# A nanobody against ribosomal protein uL5

The site posed a problem of mixed chemistry: a binder had to satisfy the backbone hydrogen bonds of an extended N-terminal segment while covering helices and loops where nonpolar and charged side chains lay close together. The target was large ribosomal subunit protein uL5 from a Planctomycetota bacterium. All structures were models, and every statement about binding came from a computed assessment of the interface, not an experiment.

Target sequence: MTTATLQKSIKELYNEQLPEVLKKHGITNKLAGPRIEKICLSMGVGRAIADGQILNVVSEHLTLLAGQKAAVTKAKKAVANFRSRIGVKIGARVTLRGERMWSFLDRLIHLAIPRIKDFRGVSPKGFDAQGNYNLGLREQALFHEIQLEKLEHNQGLNITVVIANSNEAISFDLLKALHMPFRDTAAAK

Starting nanobody: QVQLAETGGGLVQPGGARTLSCAASESLFSINTMGWYRQAPGKPRELVAEIVGEGFPNYGDSLKGRFTISRDNAANTVNLQMNNLAPEDTALYYCNARVYRSDRRIVYWGQGTQVTVSS

In silico complex, binder last:
Amino acid sequence: MTTATLQKSIKELYNEQLPEVLKKHGITNKLAGPRIEKICLSMGVGRAIADGQILNVVSEHLTLLAGQKAAVTKAKKAVANFRSRIGVKIGARVTLRGERMWSFLDRLIHLAIPRIKDFRGVSPKGFDAQGNYNLGLREQALFHEIQLEKLEHNQGLNITVVIANSNEAISFDLLKALHMPFRDTAAAK
Amino acid sequence: QVQLAETGGGLVQPGGARTLSCAASESLFSINTMGWYRQAPGKPRELVAEIVGEGFPNYGDSLKGRFTISRDNAANTVNLQMNNLAPEDTALYYCNARVYRSDRRIVYWGQGTQVTVSS
């Protein structure tokens, strides 16, 4: 007979899997080991002219995803082939920590990623030398909170998972243990 | 509720092959992730393979390319092709389906099908 259980939270899975990741990498002191610190979300307006209404929509969507108010981002210097000037609003960002971070990571891995059309895996090359992971999604509507009828334009979402006390190999194993579906770069699949 | 039916277990010699199949009672389009876990005696249950979304395979670490998961929309099944089986692959293999709703995330497990690799 088929049984049903509630899905373990991503934070619970992280706490269960961390010891095996530490062991694999020879880390005996948990305090010296990797720690998912924060998740930075950003959306840019991909147009030559920032429309105040589009920017308000982008900011509202990012706030809904985060569960906290997003900050508007502004241009720091003029772009020669663009109508942008210093101080012109060009997008929004928010930084998630604590429970909001874990909630977002859960929704990313379990809800948003499975909804990607023609999904070919997330890139294992998105890591920097410090072990932070960068992921771009073409559509914010992959998240349940964003309703399609409110969306005038499809806007990309940039996601950075900041992992302290880490490197590429450790962070890869950590995110893979959380079921992040990395593409296999060694084989054609 | 989702019902899962596993088939394909049994005894196999080392180096042999076997295909496990899991049929779901609901359309695969209503299931967020479906796949296979295994549990050897005295060990925790571990991910073998799963299909994410429309058909992306996500494999556990220890398989080394010997296993292939696939989705058959016409049969409403997820299949696990296991090649070059070794005694360490002996385990109870569970079909798993993760069905996520806005306020609830439910994981369904089949009863399991035994795969035994022995000479």
């Amino acid at each position: 007979m088929t049984t049903a259980t509630l899905q373990k939270s991503i934070k619970e899975l992280y706490n269960e899997q961390l010891p095996e990741v530490l062991k694999k990498h020879g880390i005996t002191n948990k305090l010296a080991g990797p720690r998912i610190e924060k998740i930075c979300l950003s959306m840019g307006v991909g147009r030559a002219i920032a429309d105040g209404q589009i920017l308000n929509v982008v900011s509202e969507h990012l706030t809904l995803l985060a569960g906290q108010k997003a900050a508007v981002t502004k241009a720091k210097k003029a772009v020669a082939n663009f109508r942008s000037r210093i101080g012109v609003k060009i997008g929004a960002r928010v930084t998630l920590r604590g429970e909001r971070m874990w909630s977002f990571l859960d929704r990313l891995i379990h809800l948003a990623i499975p909804r990607i059309k023609d999904f070919r895996g997330v890139s294992p090359k998105g890591f920097d030398a410090q072990g932070n992971y960068n992921l771009g999604l073409r559509e914010q509507a992959l998240f349940h909170e964003i309703q399609l009828e409110k969306l005038e334009h499809n806007q990309g979402l940039n996601i950075t998972v900041v992992i302290a006390n880490s490197n590429e190999a450790i962070s890869f194993d950590l995110l893979k243990a959380l079921h992040m579906p990395f593409r296999d770069t060694a084989a054609a699949k | 509720q989702v019902q899962l039916a596993e088939t394909g277990g049994g005894l196999v010699q080392p180096g042999g092959a076997r295909t496990l199949s899991c049929a779901a009672s609901e359309s695969l389009f209503s299931i967020n992730t479906m796949g296979w876990y295994r549990q050897a005696p005295g060990k925790p249950r571990e991910l073998v393979a799963e299909i994410v979304g429309e058909g992306f395979p996500n494999y556990g670490d220890s398989l080394k390319g010997r296993f292939t998961i696939s989705r058959d929309n016409a049969a409403n099944t997820v299949n696990l092709q296991m090649n070059n089986l070794a005694p360490e692959d002996t385990a109870l293999y569970y079909c798993n389906a993760r069905v996520y709703r806005s306020d609830r995330r439910i994981v369904y497990w089949g009863q399991g099908t035994q795969v035994t690799v022995s000479s």

Each variant was compared with the incumbent, the best design up to that point. All mutations were in the nanobody, whose residues were numbered sequentially rather than by an antibody scheme.

## CDR3 and the target's N-terminus

The first variant changed valine 107 to glutamine in CDR3. Val107 had paired its backbone with target Thr5 and rested against target Gln7. The mutation was predicted to improve binding and was kept. Gln107 preserved both contacts and added a hydrogen bond to Thr5, suggesting that a polar side chain suited this polar strand. Elsewhere, binder Asn32 reached target Pro114, and binder Arg98 and Ile106 engaged Gln7 as Tyr100 released it.

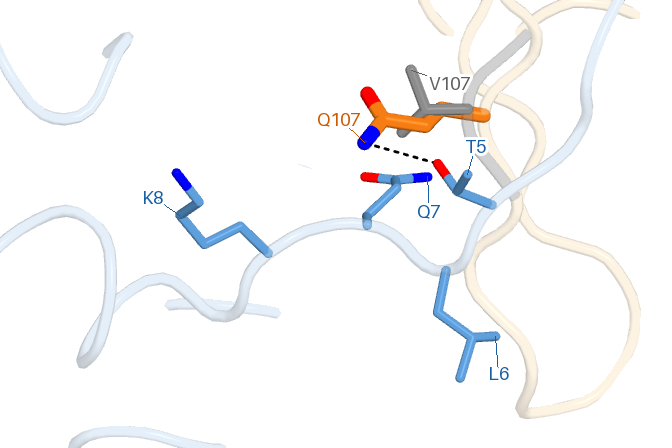
Valine 107 to glutamine near target Thr5 and Gln7, with the old side chain gray, the new one orange and the target blue. In every panel, a dashed line is a polar contact in that particular model; a bond that most other predictions lack is treated as absent in the text.

Tyrosine 100 to histidine came with arginine 105 to lysine. Tyr100 had touched target Leu111, while Arg105 paired with the backbone of target Gln7 and formed a salt bridge with target Asp106. The variant badly underperformed in silico and yielded no reliable pose. A smaller, more polar ring or a shorter cation could have been responsible.

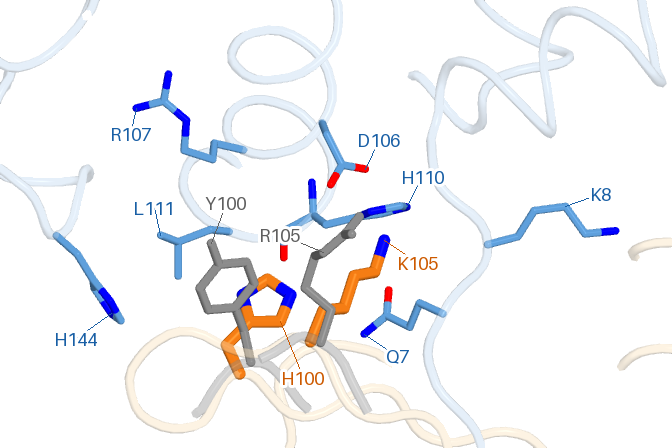
Tyrosine 100 to histidine and arginine 105 to lysine, superposed on the incumbent's pose near target Gln7, Asp106 and Leu111.

## CDR2 and the edges of CDR3

Phenylalanine 56 to tyrosine altered a CDR2 ring that lay against target Phe119, Arg120, Gly121 and Pro181. The predicted loss was large, and the complex could not be modelled with confidence. The added hydroxyl may have lacked room or a polar partner.

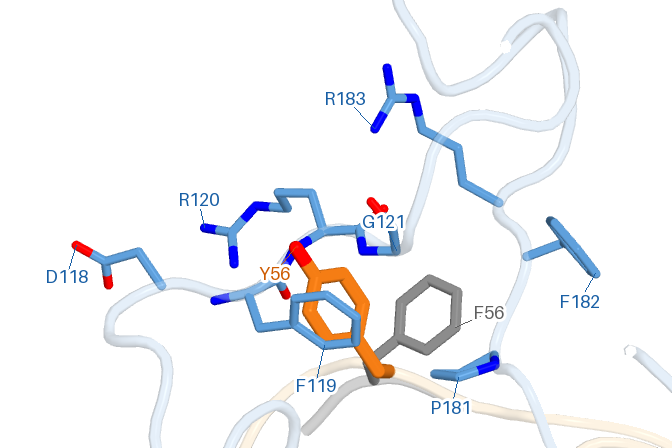
Phenylalanine 56 to tyrosine, superposed on the incumbent's pose near target Phe119, Gly121 and Pro181.

Next door, glycine 55 to phenylalanine replaced a residue with no lasting target contact. Binding was predicted to weaken sharply, with no dependable pose. Glycine tolerates unusual backbone angles, and the loop as it then stood may have needed them.

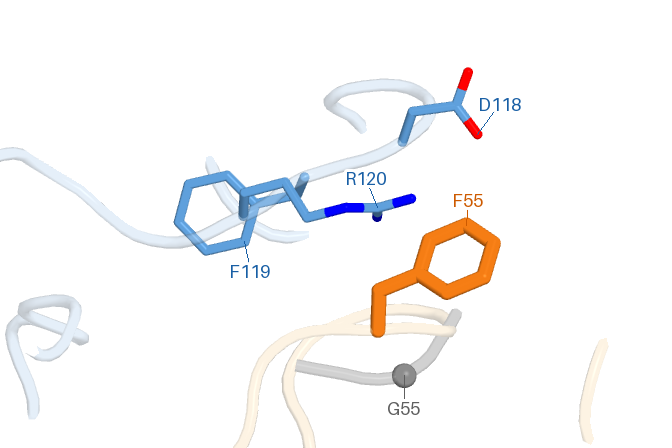
Glycine 55 to phenylalanine, superposed on the incumbent's pose near target Asp118 and Arg120.

Back in CDR3, arginine 105 to asparagine was paired with glutamine 107 to threonine. The old residues had bonded to target Gln7 and Asp106, and to target Thr5, respectively. The predicted effect was strongly negative, and the binder's placement became uncertain. Asparagine could not supply the salt bridge and threonine had less reach, but their effects were not separated.

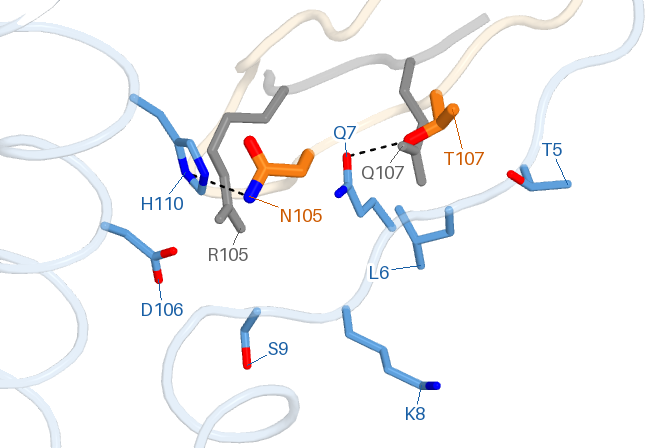
Arginine 105 to asparagine and glutamine 107 to threonine beside target Thr5, Gln7 and Asp106.

Another variant combined glutamate 50 to proline with tyrosine 59 to leucine. Glu50 had hydrogen-bonded to target His179, and Tyr59 had grazed target Lys176. The pair was predicted to impair binding severely, leaving no credible pose. Proline may have disrupted the strand leading into CDR2, though the leucine could also have contributed.

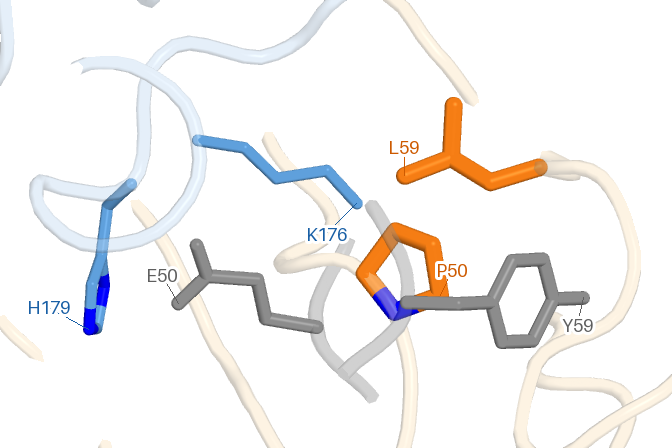
Glutamate 50 to proline and tyrosine 59 to leucine, superposed on the incumbent's pose near target Lys176 and His179.

Valine 52 to leucine enlarged a side chain nestled against target Pro114 and Phe119. This variant fell far short of the incumbent in silico and had no well-defined pose. The space probably fitted compact valine better than the longer leucine.

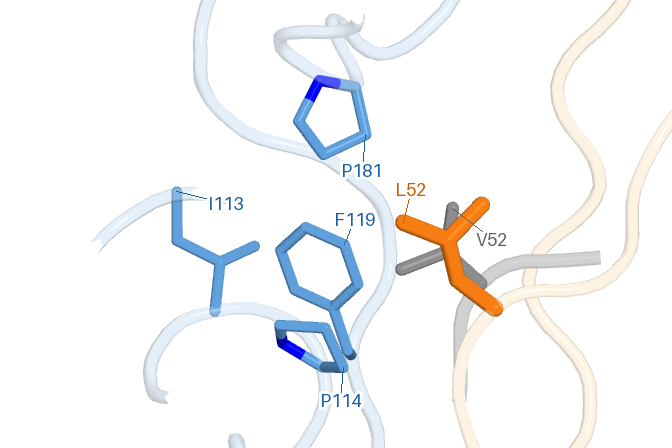
Valine 52 to leucine beside target Pro114 and Phe119.

Arginine 104 to methionine changed a CDR3 residue that had no persistent contact with the target. The result was a predicted gain, and the variant became the incumbent. Met104 only brushed target Leu6. Removing a charge near that leucine may have helped, but so faint a contact explained little.

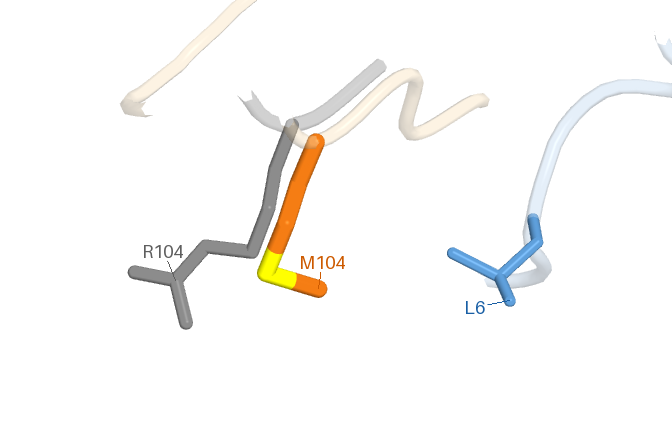
Arginine 104 to methionine beside target Leu6.

## The surface around target Pro114 and Phe119

Phenylalanine 56 to tyrosine was tried again on this background, where the ring touched target Phe182 as well as its earlier partners. It was predicted to weaken binding greatly, once more without a trustworthy pose. The repeat supported the idea that the hydroxyl fitted poorly.

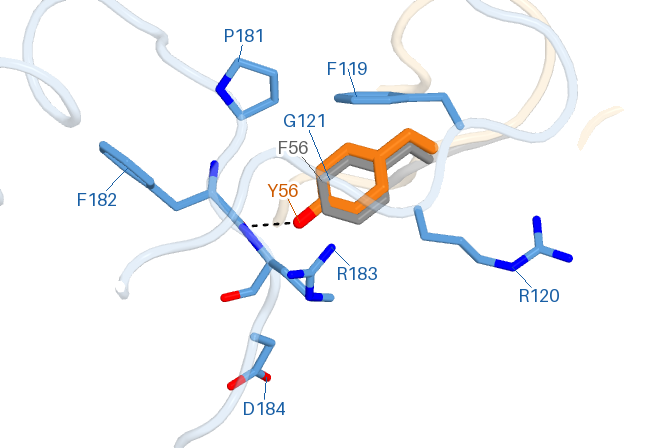
Phenylalanine 56 to tyrosine among target Phe119, Pro181 and Phe182.

Phenylalanine 56 to tryptophan placed a larger ring among the same target residues. A large predicted loss followed, and no pose could be assigned confidently. Since both replacements added bulk and a polar group, the pocket seemed to prefer a plain phenyl ring.

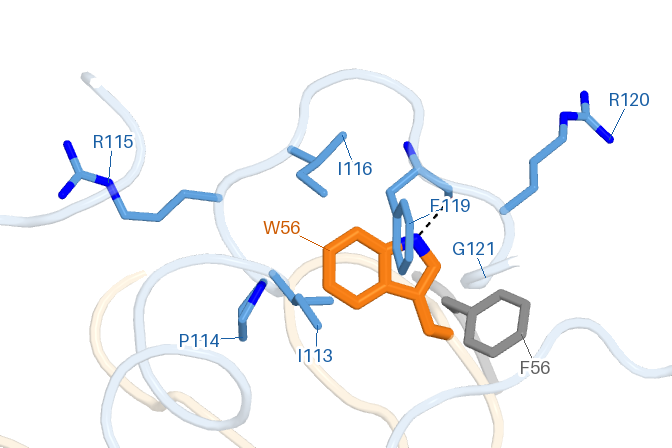
Phenylalanine 56 to tryptophan near target Pro114, Phe119 and Arg120.

In CDR1, asparagine 32 to glycine removed a side chain that leaned on target Pro114. The variant underperformed in silico by a wide margin. Gly32 made no lasting contact, and binder Ile106 lost its backbone hydrogen bond to target Gln7. The asparagine may have both covered the proline and steadied the neighbouring loops.

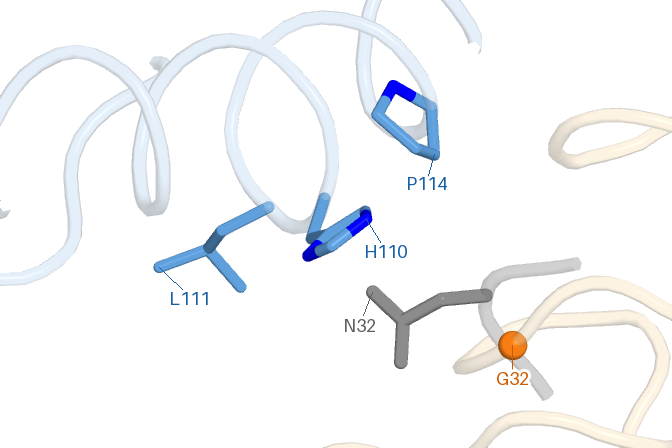
Asparagine 32 to glycine near target His110, Leu111 and Pro114.

## The CDR2 turn and the CDR3 side chains

Glycine 55 to phenylalanine returned alongside arginine 98 to lysine. Gly55 still lacked a partner, while Arg98 lay against target Gln7. The predicted effect was heavily negative. Phe55 reached target Asp118 and Arg120, and Lys98 stayed on Gln7. However, binder Glu50, Val52 and Asn58 lost contact with target His179, Phe119 and Pro181, respectively, which suggested that CDR2 had shifted.

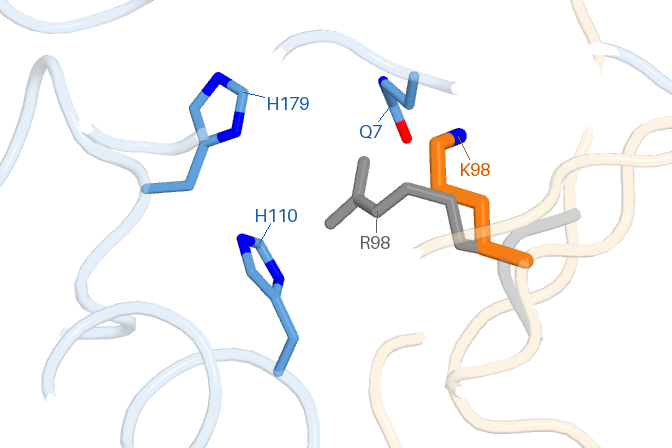
Arginine 98 to lysine near target Gln7, His110 and His179.

Glycine 55 to phenylalanine was then combined with proline 57 to leucine. Neither original residue had touched the target consistently. This pair was predicted to strengthen binding, and both mutations were carried forward.

Phe55 again lay on target Asp118 and Arg120, while Leu57 found no steady partner. Binder Arg105 gained contacts with target Ser9, His110 and the Gln7 backbone, although Glu50, Asn58 and Tyr59 each lost one. Because Phe55 had fared poorly in both variants that retained Pro57, removing the rigid proline may have let the loop accommodate the ring. Leu57 was never tested alone.

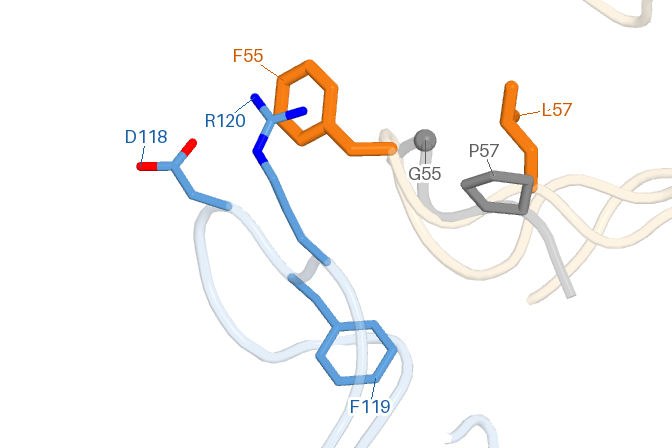
Glycine 55 to phenylalanine and proline 57 to leucine near target Asp118, Phe119 and Arg120.

Valine 52 to alanine shortened a side chain that still rested on target Pro114. It was predicted to impair binding substantially. Ala52 lost that contact, as did binder Asn32, which bonded to the backbone of target His110 instead. Binder Arg105 also gave up some of its new contacts. Taken with the leucine result, this suggested a narrow size requirement.

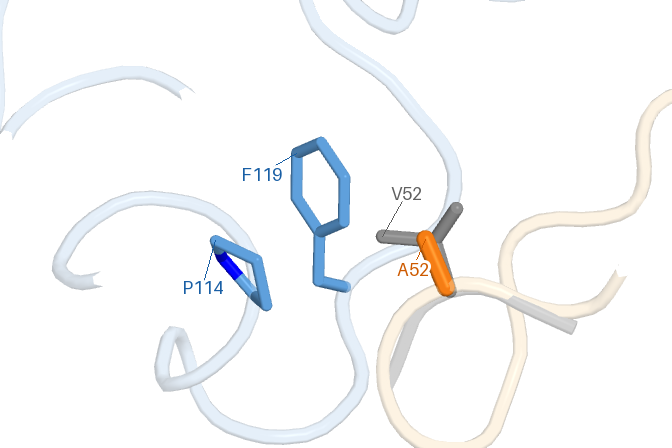
Valine 52 to alanine beside target Pro114 and Phe119.

Asparagine 58 to arginine, arginine 98 to lysine and tyrosine 100 to phenylalanine were made together. Asn58 no longer had a stable partner, Arg98 touched target Gln7, and Tyr100 lay on target Arg107, His110 and Leu111. The variant outperformed the incumbent in silico, and all three mutations were retained.

Arg58 hydrogen-bonded to the backbone of target His179, Lys98 remained on Gln7, and Phe100 added target Asp106 to the tyrosine's contacts. Binder Ile106 regained its bond to Gln7, while binder Lys64 lost a salt bridge with target Asp184. Arginine's reach and a less polar ring against the helix were plausible benefits, but no mutation could be credited individually.

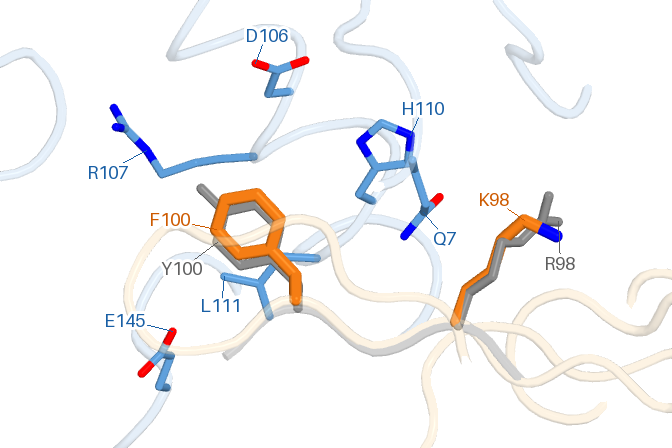
Tyrosine 100 to phenylalanine and arginine 98 to lysine near target Gln7, Asp106, His110 and Leu111.

## The whole interface

That last variant was the best overall, with a confidently modelled interface and a large predicted gain over the start. It carried Phe55, Leu57, Arg58, Lys98, Phe100, Met104 and Gln107.

Final nanobody: QVQLAETGGGLVQPGGARTLSCAASESLFSINTMGWYRQAPGKPRELVAEIVGEFFLRYGDSLKGRFTISRDNAANTVNLQMNNLAPEDTALYYCNAKVFRSDMRIQYWGQGTQVTVSS

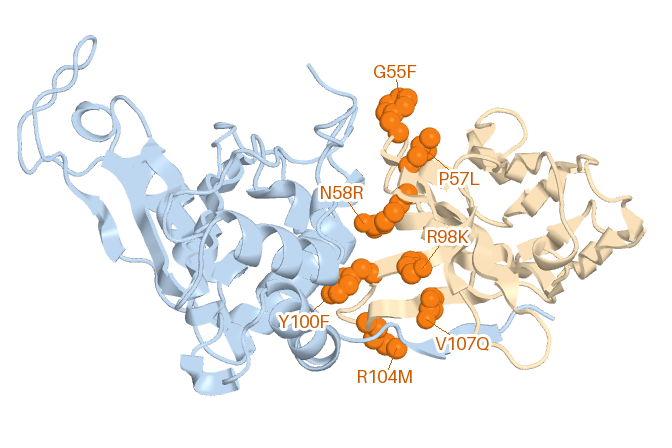
The final complex, with the target pale blue, the binder pale orange and side chains that differed from the start as orange spheres.

The predictions favored a binder that paired its backbone with target Thr3, Thr5 and Gln7, using Trp109, Gln107 and Arg105, with the glutamine adding a polar bond and the arginine bridging to target Asp106. They also favored compact Val52 and Asn32 against target Pro114, and an unsubstituted Phe56 ring among target Phe119, Pro181 and Phe182. Met104 was preferred to arginine at the rim. Phe100 on the target's helix, Arg58 reaching target His179, and Phe55 with Leu57 were supported only in combination.

The changes to avoid, by these predictions, were resizing Val52, enlarging Phe56, stripping the Asn32 side chain and introducing Phe55 while Pro57 remained. Replacing Arg105 or placing proline at position 50 also looked risky, although each was tried only alongside another mutation.